An arginine on one of the target's loops offers a binder both a positively charged side chain and a backbone able to form hydrogen bonds. It belongs to a site that also includes greasy side chains on strands and a helix. The target is a class I SAM-dependent methyltransferase from Naasia, possibly one domain of it, and the binder is a 112-residue nanobody. All structures and outcomes here come from computation, not experiment.

Target sequence: MRSDPASVLDDIDRRWAGERLSRVVDAVVAELPAGRELRLLDCGGDLGHLLAAGRAARGSLDAVYVSASPSAIVRAMKRSGAAGLLADPAREWPVRDGAADVVLCAFAEHRPAEFHRVLTPGGVVVFVAAEADVAALDDDVYPWFEHDQTRTVPAAEGVVSVVRYRRRRRPLSW

Starting nanobody: EVQLVESGGGLVQAGGSLRLSCVASGIILENSKMAWYRQPPGNERDWVATIQGDLTYYADSVKGRFTVSRDNAKNTLYLQMNSLEPEDTATYYCWDIYNMIWGQGTLVTVSS

Structure prediction before any mutation:
């Protein structure tokens, strides 16, 4: 697995700066399960901006930032204090079935079967996506997850939705 | 059943060194993805170092001073801590990333 160029990572960091981050963070934190320490897997894509801010707001996140890019992992670990996990996108994550309470997927590749596998039976996935993409997201995840809540926030690049889904006990058959 | 047991903590003066051990059972560390975390008194756990195959990553606050390593024959993960500072005072934990489980921790106190 190869590192992304610094210019690509710099562009991602610029997109997550300022006003966009604060509104999205508030919505994401509101959708995380309450109570005890959470074991969270972050699908990548934002270089740990959401993890860092969520940890600052919430405190109790045992998080792993997953990426195929060593340079993205380094930035995310330094920013968020989360462990990094280098993972081949063509393979199962090197994480045990049922190990996590939450999967966070912010503008990253959707892997609903993998998300279902790594989540505990009571677990949730929280997506951050453009509002226009939520209907397609529902279709993508339907066999593995049941929609639970949606929060919509304005952002500089349009309207963003934070969508929480509950893990189905068994995936639906078609 | 997976168990992780940390040891090697203690009281040390600033500038000193310690080596922490994490003995694993129920997993084979050779192929494992492991991390060290620390929890300063009254604060959240912070990432210190990760070892994944031949790759190692370090938090900026410890880079150049700490080294993570593995002894496969003893199924033991190590954290060599040099040039210790009072800010390194914490309970240190090893973490098995695959199972997302912690050891019980070992306390390191660095005095001025």
């Amino acid at each position: 697995m190869r590192s992304d160029p610094a210019s690509v990572l710099d562009d991602i960091d610029r997109r997550w700066a300022g006003e966009r981050l604060s509104r999205v963070v508030d919505a994401v934190v509101a959708e995380l399960p309450a109570g005890r320490e959470l074991r969270l897997l972050d699908c990548g894509g934002d270089l740990g901006h959401l993890l860092a801010a969520g940890r600052a707001a919430r405190g109790s996140l045992d998080a792993v930032y997953v990426s195929a890019s060593p340079s993205a992992i380094v930035r995310a670990m330094k920013r968020s204090g989360a462990a990094g996990l280098l993972a081949d996108p063509a393979r199962e994550w090197p994480v045990r079935d049922g190990a996590a309470d939450v999967v966070l997927c912010a503008f990253a590749e959707h892997r609903p079967a993998e998300f279902h596998r790594v989540l505990t039976p009571g677990g949730v996935v929280v997506f951050v996506a453009a509002e226009a993409d939520v209907a397609a997201l529902d279709d993508d995840v339907y066999p593995w997850f049941e929609h639970d809540q949606t929060r919509t926030v304005p952002a500089a690049e349009g309207v963003v939705s934070v969508v929480r889904y509950r893990r189905r006990r068994r995936p639906l058959s078609w | 059943e997976v168990q992780l047991v940390e040891s090697g903590g203690g009281l040390v003066q600033a500038g000193g060194s310690l080596r922490l051990s994490c003995v694993a059972s129920g997993i084979i560390l050779e192929n494992s993805k492991m991390a060290w975390y620390r929890q300063p008194p009254g604060n959240e756990r912070d990432w210190v170092a990760t070892i994944q195959g031949d790759l190692t990553y370090y938090a900026d606050s410890v880079k150049g001073r700490f080294t993570v390593s593995r002894d496969n024959a003893k199924n033991t993960l190590y954290l060599q801590m040099n040039s210790l500072e009072p800010e390194d005072t914490a309970t240190y934990y090893c973490w098995d990333i695959y199972n997302m489980i912690w050891g019980q921790g070992t306390l390191v106190t660095v005095s001025s």

Numbering runs sequentially along each chain and follows no antibody scheme. That arginine is the target's Arg96, which initially hydrogen bonds to Tyr98 and Asn99 in the binder's CDR3 loop. Binder Ile97 rests on target Val64 and Leu85, while from CDR2, Gln52 meets target Leu86 and Tyr57 lies against the helix bearing Val74 and Met77. The framework takes part too, with Trp47 on target Met77 and Asp60 paired with target Lys78.

The first candidate carries Ile97→Phe and Tyr98→Glu in CDR3, and it is predicted to bind neither more nor less strongly than the starting design. The binder settles into a different pose, however. Phe97 touches target Asp139 and Tyr142 instead of Val64 and Leu85, and Glu98 keeps none of the tyrosine's contacts with target Pro94, Val95 and Arg96. Similar outcomes can thus hide different interfaces. The starting design stays.

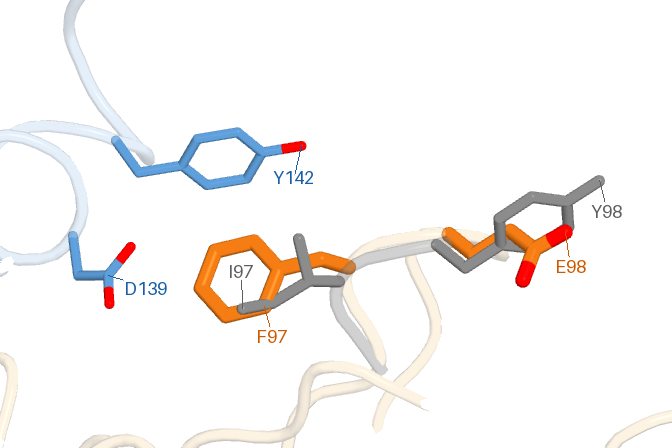
Ile97→Phe and Tyr98→Glu near target Asp139 and Tyr142, with the old binder laid onto the new pose; old side chains are gray, new ones orange and target residues blue. Only one of the repeated predictions is pictured each time, with dashes for its possible hydrogen bonds; the discussion ignores those that don't recur across predictions.

Predicted affinity after Lys33→Phe in CDR1, Tyr57→Phe in CDR2 and Met100→Trp in CDR3 stands far above that of the starting design. Phe33 covers target Leu85 and Pro94 as the lysine did, but without bringing a charge. Phe57 keeps target Val74 and Met77 and adds Pro70. Trp100 gives up methionine's hydrogen bond to target Arg39 but still lies against that residue, and reaches Asp62 and Val64. Better burial of nonpolar surface is a likely cause, though the credit cannot yet be divided. All three mutations carry forward.

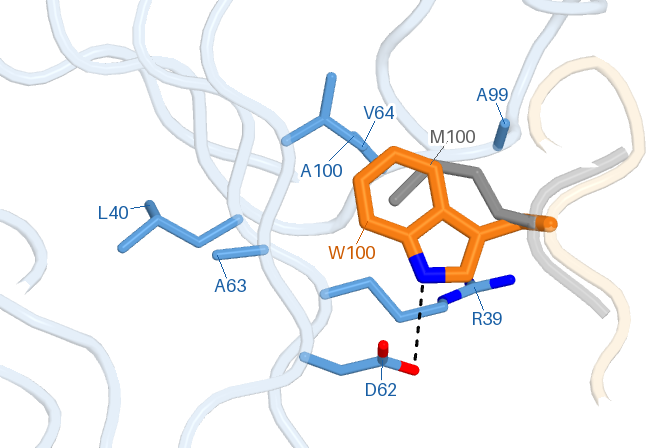
Met100→Trp among target Arg39, Asp62, Val64 and Ala99.

With Asp54→Gly in CDR2, the modelled binder plausibly holds the target about as well as the best design so far. Neither residue makes a lasting contact with the target, which probably explains why losing the side chain and its charge matters so little. Asp54 is retained.

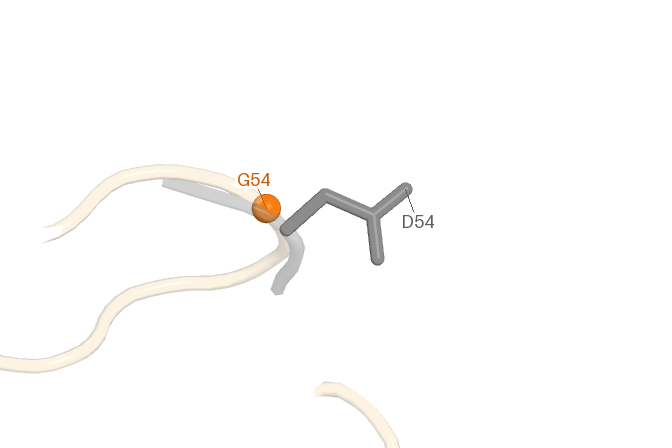
Asp54→Gly, with no target residue close enough to draw.

On the next prediction, Phe57→Ile would make binding weaker. Phenylalanine spreads over target Pro70, Val74 and Met77, whereas isoleucine leaves that helix and only grazes Leu86. Both side chains are hydrophobic, so the ring's reach and flat shape appear to matter. Phe57 stays.

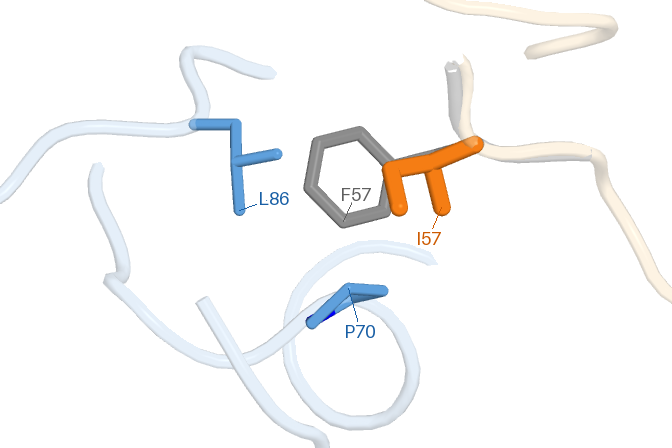
Phe57→Ile near target Pro70 and Leu86, with the old binder laid onto the new pose.

The Trp100→Asn candidate, built from the best design so far, is predicted to be a much weaker binder. Tryptophan spans target Arg39, Asp62, Val64 and Ala99, but with asparagine no reliable pose emerges. A small polar amide presumably cannot replace that broad packing surface, and Trp100 is kept.

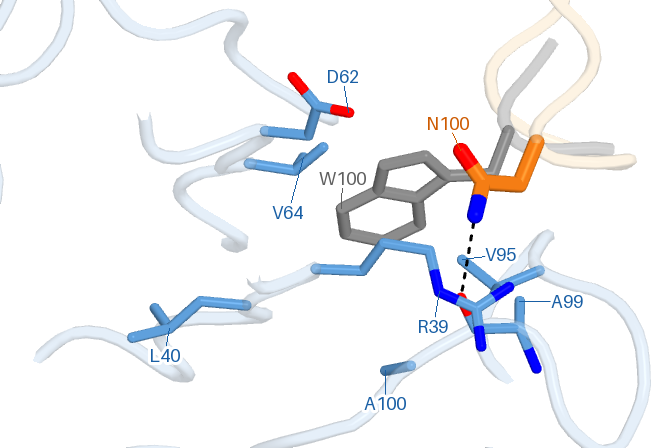
Trp100→Asn, shown with target Arg39, Asp62, Val64 and Ala99.

Computed affinity after Phe33→Tyr and Ile97→Thr is about level with that of the best design so far. Tyr33 still covers target Leu85 and Pro94, and Thr97 still touches Leu85. Each mutation introduces a hydroxyl while preserving its packing partners, which suggests some room for polarity here. Neither is adopted.

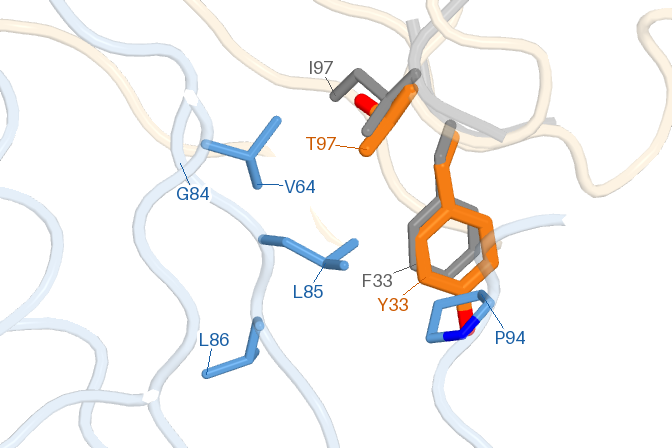
Phe33→Tyr and Ile97→Thr around target Val64, Leu85 and Pro94.

With Phe33→Lys and Trp100→Met, both returns to starting residues, the binder is expected to hold the target less well. Lys33 touches the same target residues as the phenylalanine, but Met100 lacks tryptophan's contacts with target Asp62 and Val64. At least one of these two aromatic residues therefore seems to contribute to the earlier gain, and both stay.

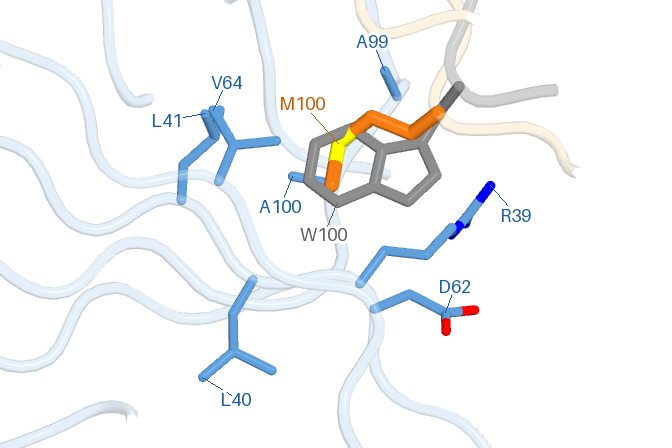
Trp100→Met beside target Arg39, Asp62, Val64 and Ala99.

Thr50→Ser in CDR2 together with Asn99→Glu in CDR3 would, by prediction, strengthen binding. Thr50 only brushes target Met77 and Gly84, and serine makes no persistent contact. Asn99 is by now only loosely against target Arg96, whereas glutamate forms a salt bridge with it. That charge pair is the natural explanation, but it is not tested alone, and other packing shifts too: binder Phe33 trades target Pro94 for Ala83 and Gly84, and Phe57 gains target Ile73. Both mutations join the best design so far.

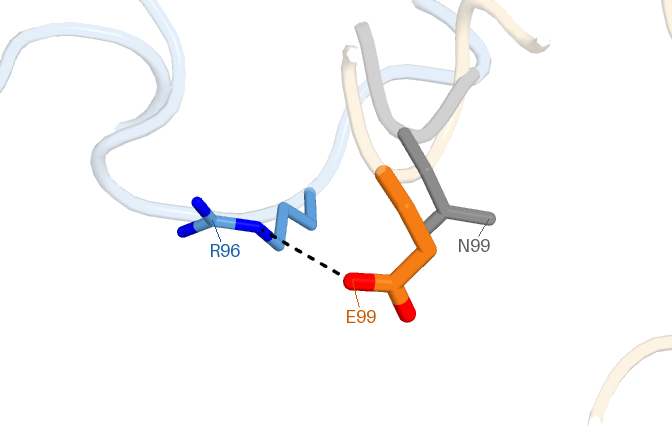
Asn99→Glu beside target Arg96.

The Trp100→Phe candidate is modelled as a far weaker binder than this updated design. Phenylalanine retains target Arg39, Leu41, Val64 and Ala99 and adds Val95. It loses Asp62, which tryptophan both touches and, in this model, hydrogen bonds to. The larger indole and its NH donor apparently supply something a plain benzene ring cannot, so Trp100 remains.

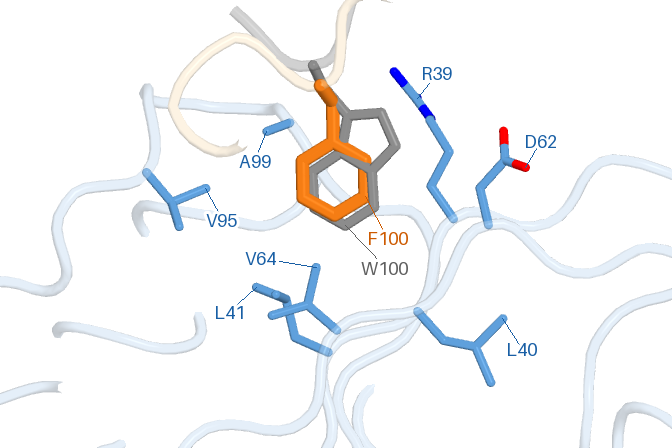
Trp100→Phe among target Arg39, Leu41, Asp62, Val64 and Val95.

After Ile97→Tyr, Glu99→Asn and Trp100→Asn, predicted affinity falls far below that of the best design so far. The candidate has no dependable pose from which to read new contacts. It removes the charge that pairs with target Arg96 and repeats Trp100→Asn, already very costly alone, so it says little about Tyr97. None of the mutations is kept.

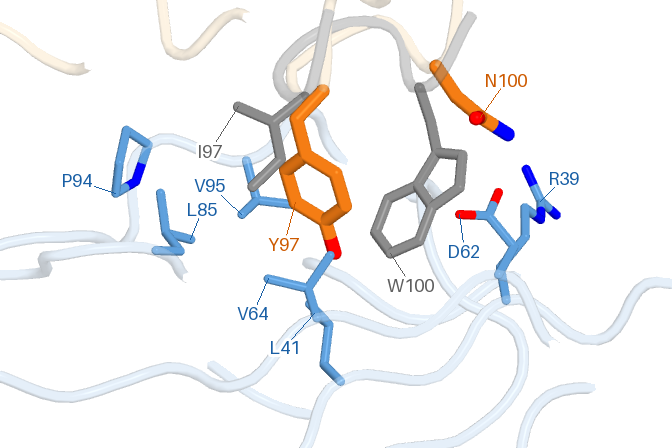
Trp100→Asn and Ile97→Tyr, shown with target Arg39, Asp62, Val64 and Leu85.

With Tyr98→Trp, Glu99→Thr and Trp100→Tyr, the binder is expected to hold the target much less well. Again its placement is uncertain. The replaced residues cover the target from Pro94 and Arg96 across to Arg39 and Asp62, and keeping aromatic rings at binder positions 98 and 100 does not preserve that arrangement. The individual effects cannot be separated, and the candidate is set aside.

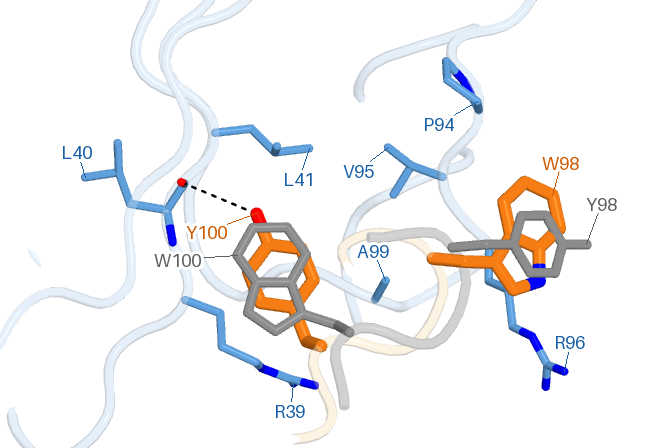
Trp100→Tyr and Tyr98→Trp, shown with target Arg39, Leu41, Pro94 and Arg96.

On prediction, Gln52→Arg in CDR2 would weaken binding greatly. Arginine preserves glutamine's hydrogen bond to the backbone of target Leu86 but no longer packs against that residue, and binder Phe57 loses target Ile73 and Val74. The long, charged side chain may disturb how CDR2 sits, a cost that a surviving hydrogen bond does not cover. Gln52 stays.

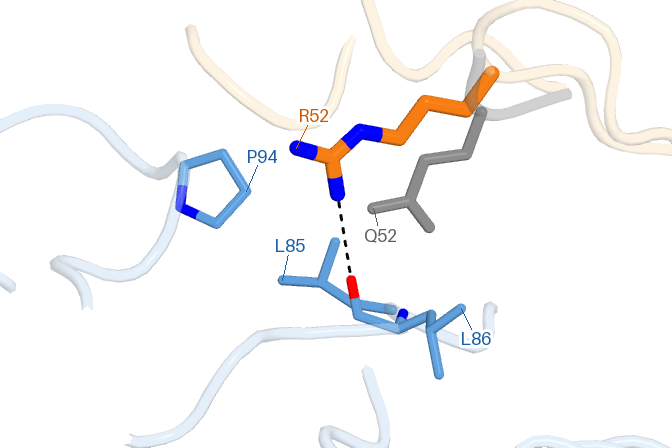
Gln52→Arg near target Leu85, Leu86 and Pro94.

The Ile97→Leu candidate is predicted to bind more strongly than the best design so far. Leucine keeps isoleucine's contacts with target Leu85 and Val95 and drops Val64, so the contacts alone do not explain the gain. Moving the branch point farther from the backbone may give a more comfortable fit. Leu97 carries forward.

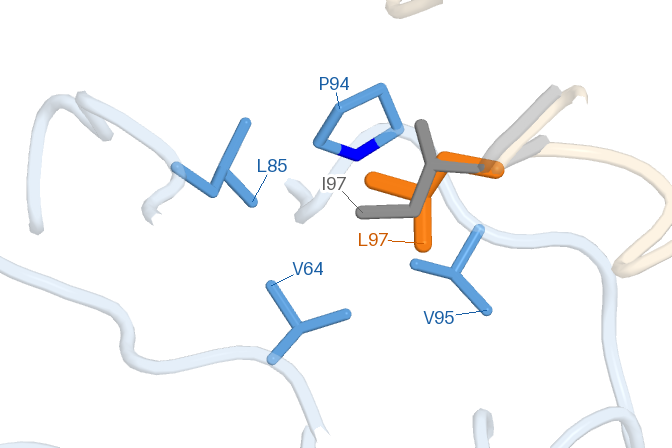
Ile97→Leu among target Val64, Leu85, Pro94 and Val95.

Computed affinity after Gln52→Glu, Phe57→Leu and Leu97→Pro lies far below that of the best design so far. Glu52 loses the hydrogen bond to target Leu86, perhaps because a carboxylate cannot donate one. Leu57 reaches only target Pro70 in place of Ile73, Val74 and Met77, and Pro97 keeps Leu85 but loses Val95. Any of these losses could contribute, and all three mutations are discarded.

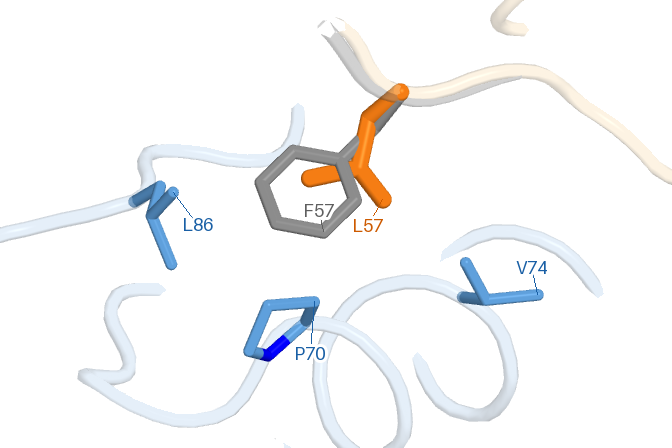
Phe57→Leu near target Pro70, Val74 and Leu86, with the old binder laid onto the new pose.

With Phe57→Met, Leu97→Tyr and Tyr98→Lys, the modelled binder plausibly holds the target less well. Met57 retains only Met77 on the target helix. Tyr97 gains a hydrogen bond to the backbone of target Gly84 but loses Val95, while Lys98 keeps the backbone bond to target Arg96 and packs only on Pro94. The lost packing may outweigh the new bond, and the best design so far is unchanged.

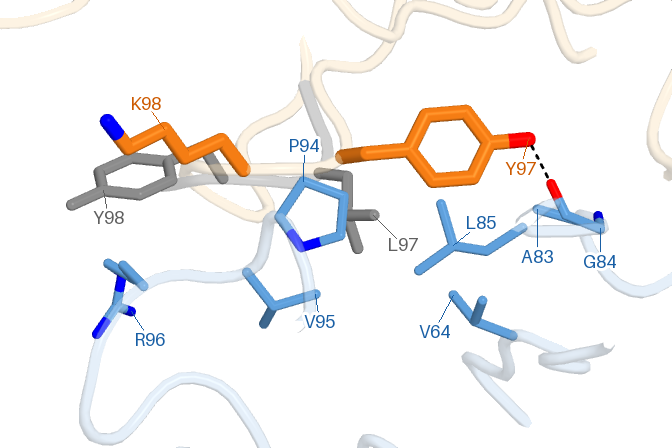
Leu97→Tyr and Tyr98→Lys around target Gly84, Leu85, Pro94 and Arg96.

Tyr98→Trp, Glu99→Asn and Trp100→Asn would together make predicted binding much weaker. No trustworthy pose replaces the former contacts around target Arg96 and Arg39. Trp100→Asn could account for this by itself, leaving the effect of Trp98 unresolved. The candidate is not kept.

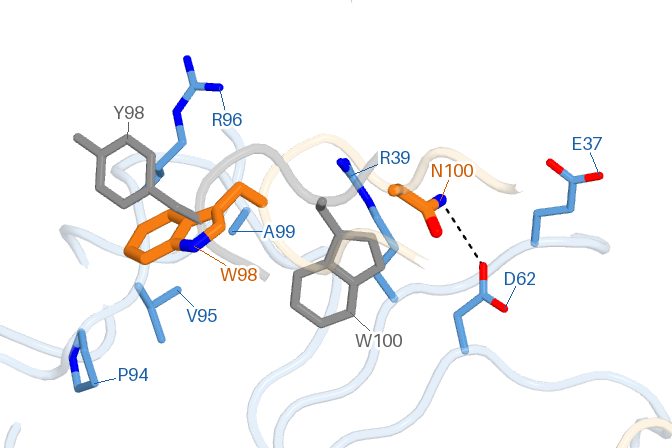
Trp100→Asn and Tyr98→Trp, shown with target Arg39, Asp62, Pro94 and Arg96.

The best design overall combines Lys33→Phe, Thr50→Ser, Tyr57→Phe, Ile97→Leu, Asn99→Glu and Met100→Trp. It is predicted to bind far more strongly than the starting nanobody, and its interface is modelled with confidence.

Final nanobody: EVQLVESGGGLVQAGGSLRLSCVASGIILENSFMAWYRQPPGNERDWVASIQGDLTFYADSVKGRFTVSRDNAKNTLYLQMNSLEPEDTATYYCWDLYEWIWGQGTLVTVSS

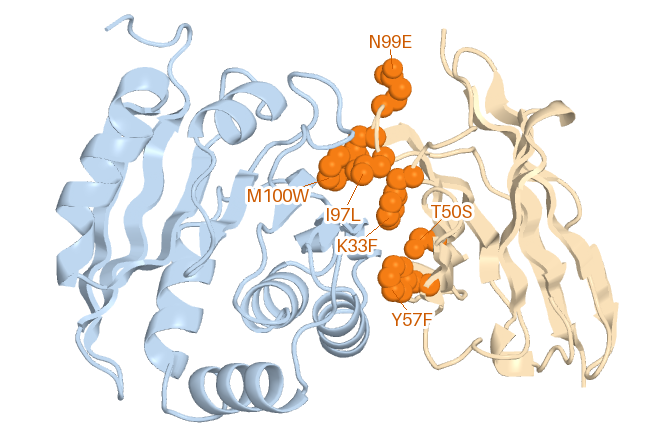
The final complex, with the target pale blue, the binder pale orange and side chains that differ from the start as orange spheres.

The predictions favor tryptophan at binder position 100, spread across target Arg39, Leu41, Asp62, Val64 and Ala99. Its hydrogen bond to Asp62 appears only in some models, so its size and shape may matter most. They also favor phenylalanine at position 57 against target Ile73, Val74 and Met77, leucine at 97 on target Leu85 and Val95, and neutral glutamine at 52 against target Leu86. With less direct evidence, they support phenylalanine or tyrosine at 33 over target Leu85, and tyrosine at 98 and glutamate at 99 to engage the backbone and charge of target Arg96. Framework Trp47 and Asp60 remain on target Met77 and Lys78 but are never varied.

On these predictions, the things to avoid are smaller side chains at binder position 100, even aromatic ones, aliphatic replacements at 57, and charge at 52, particularly arginine.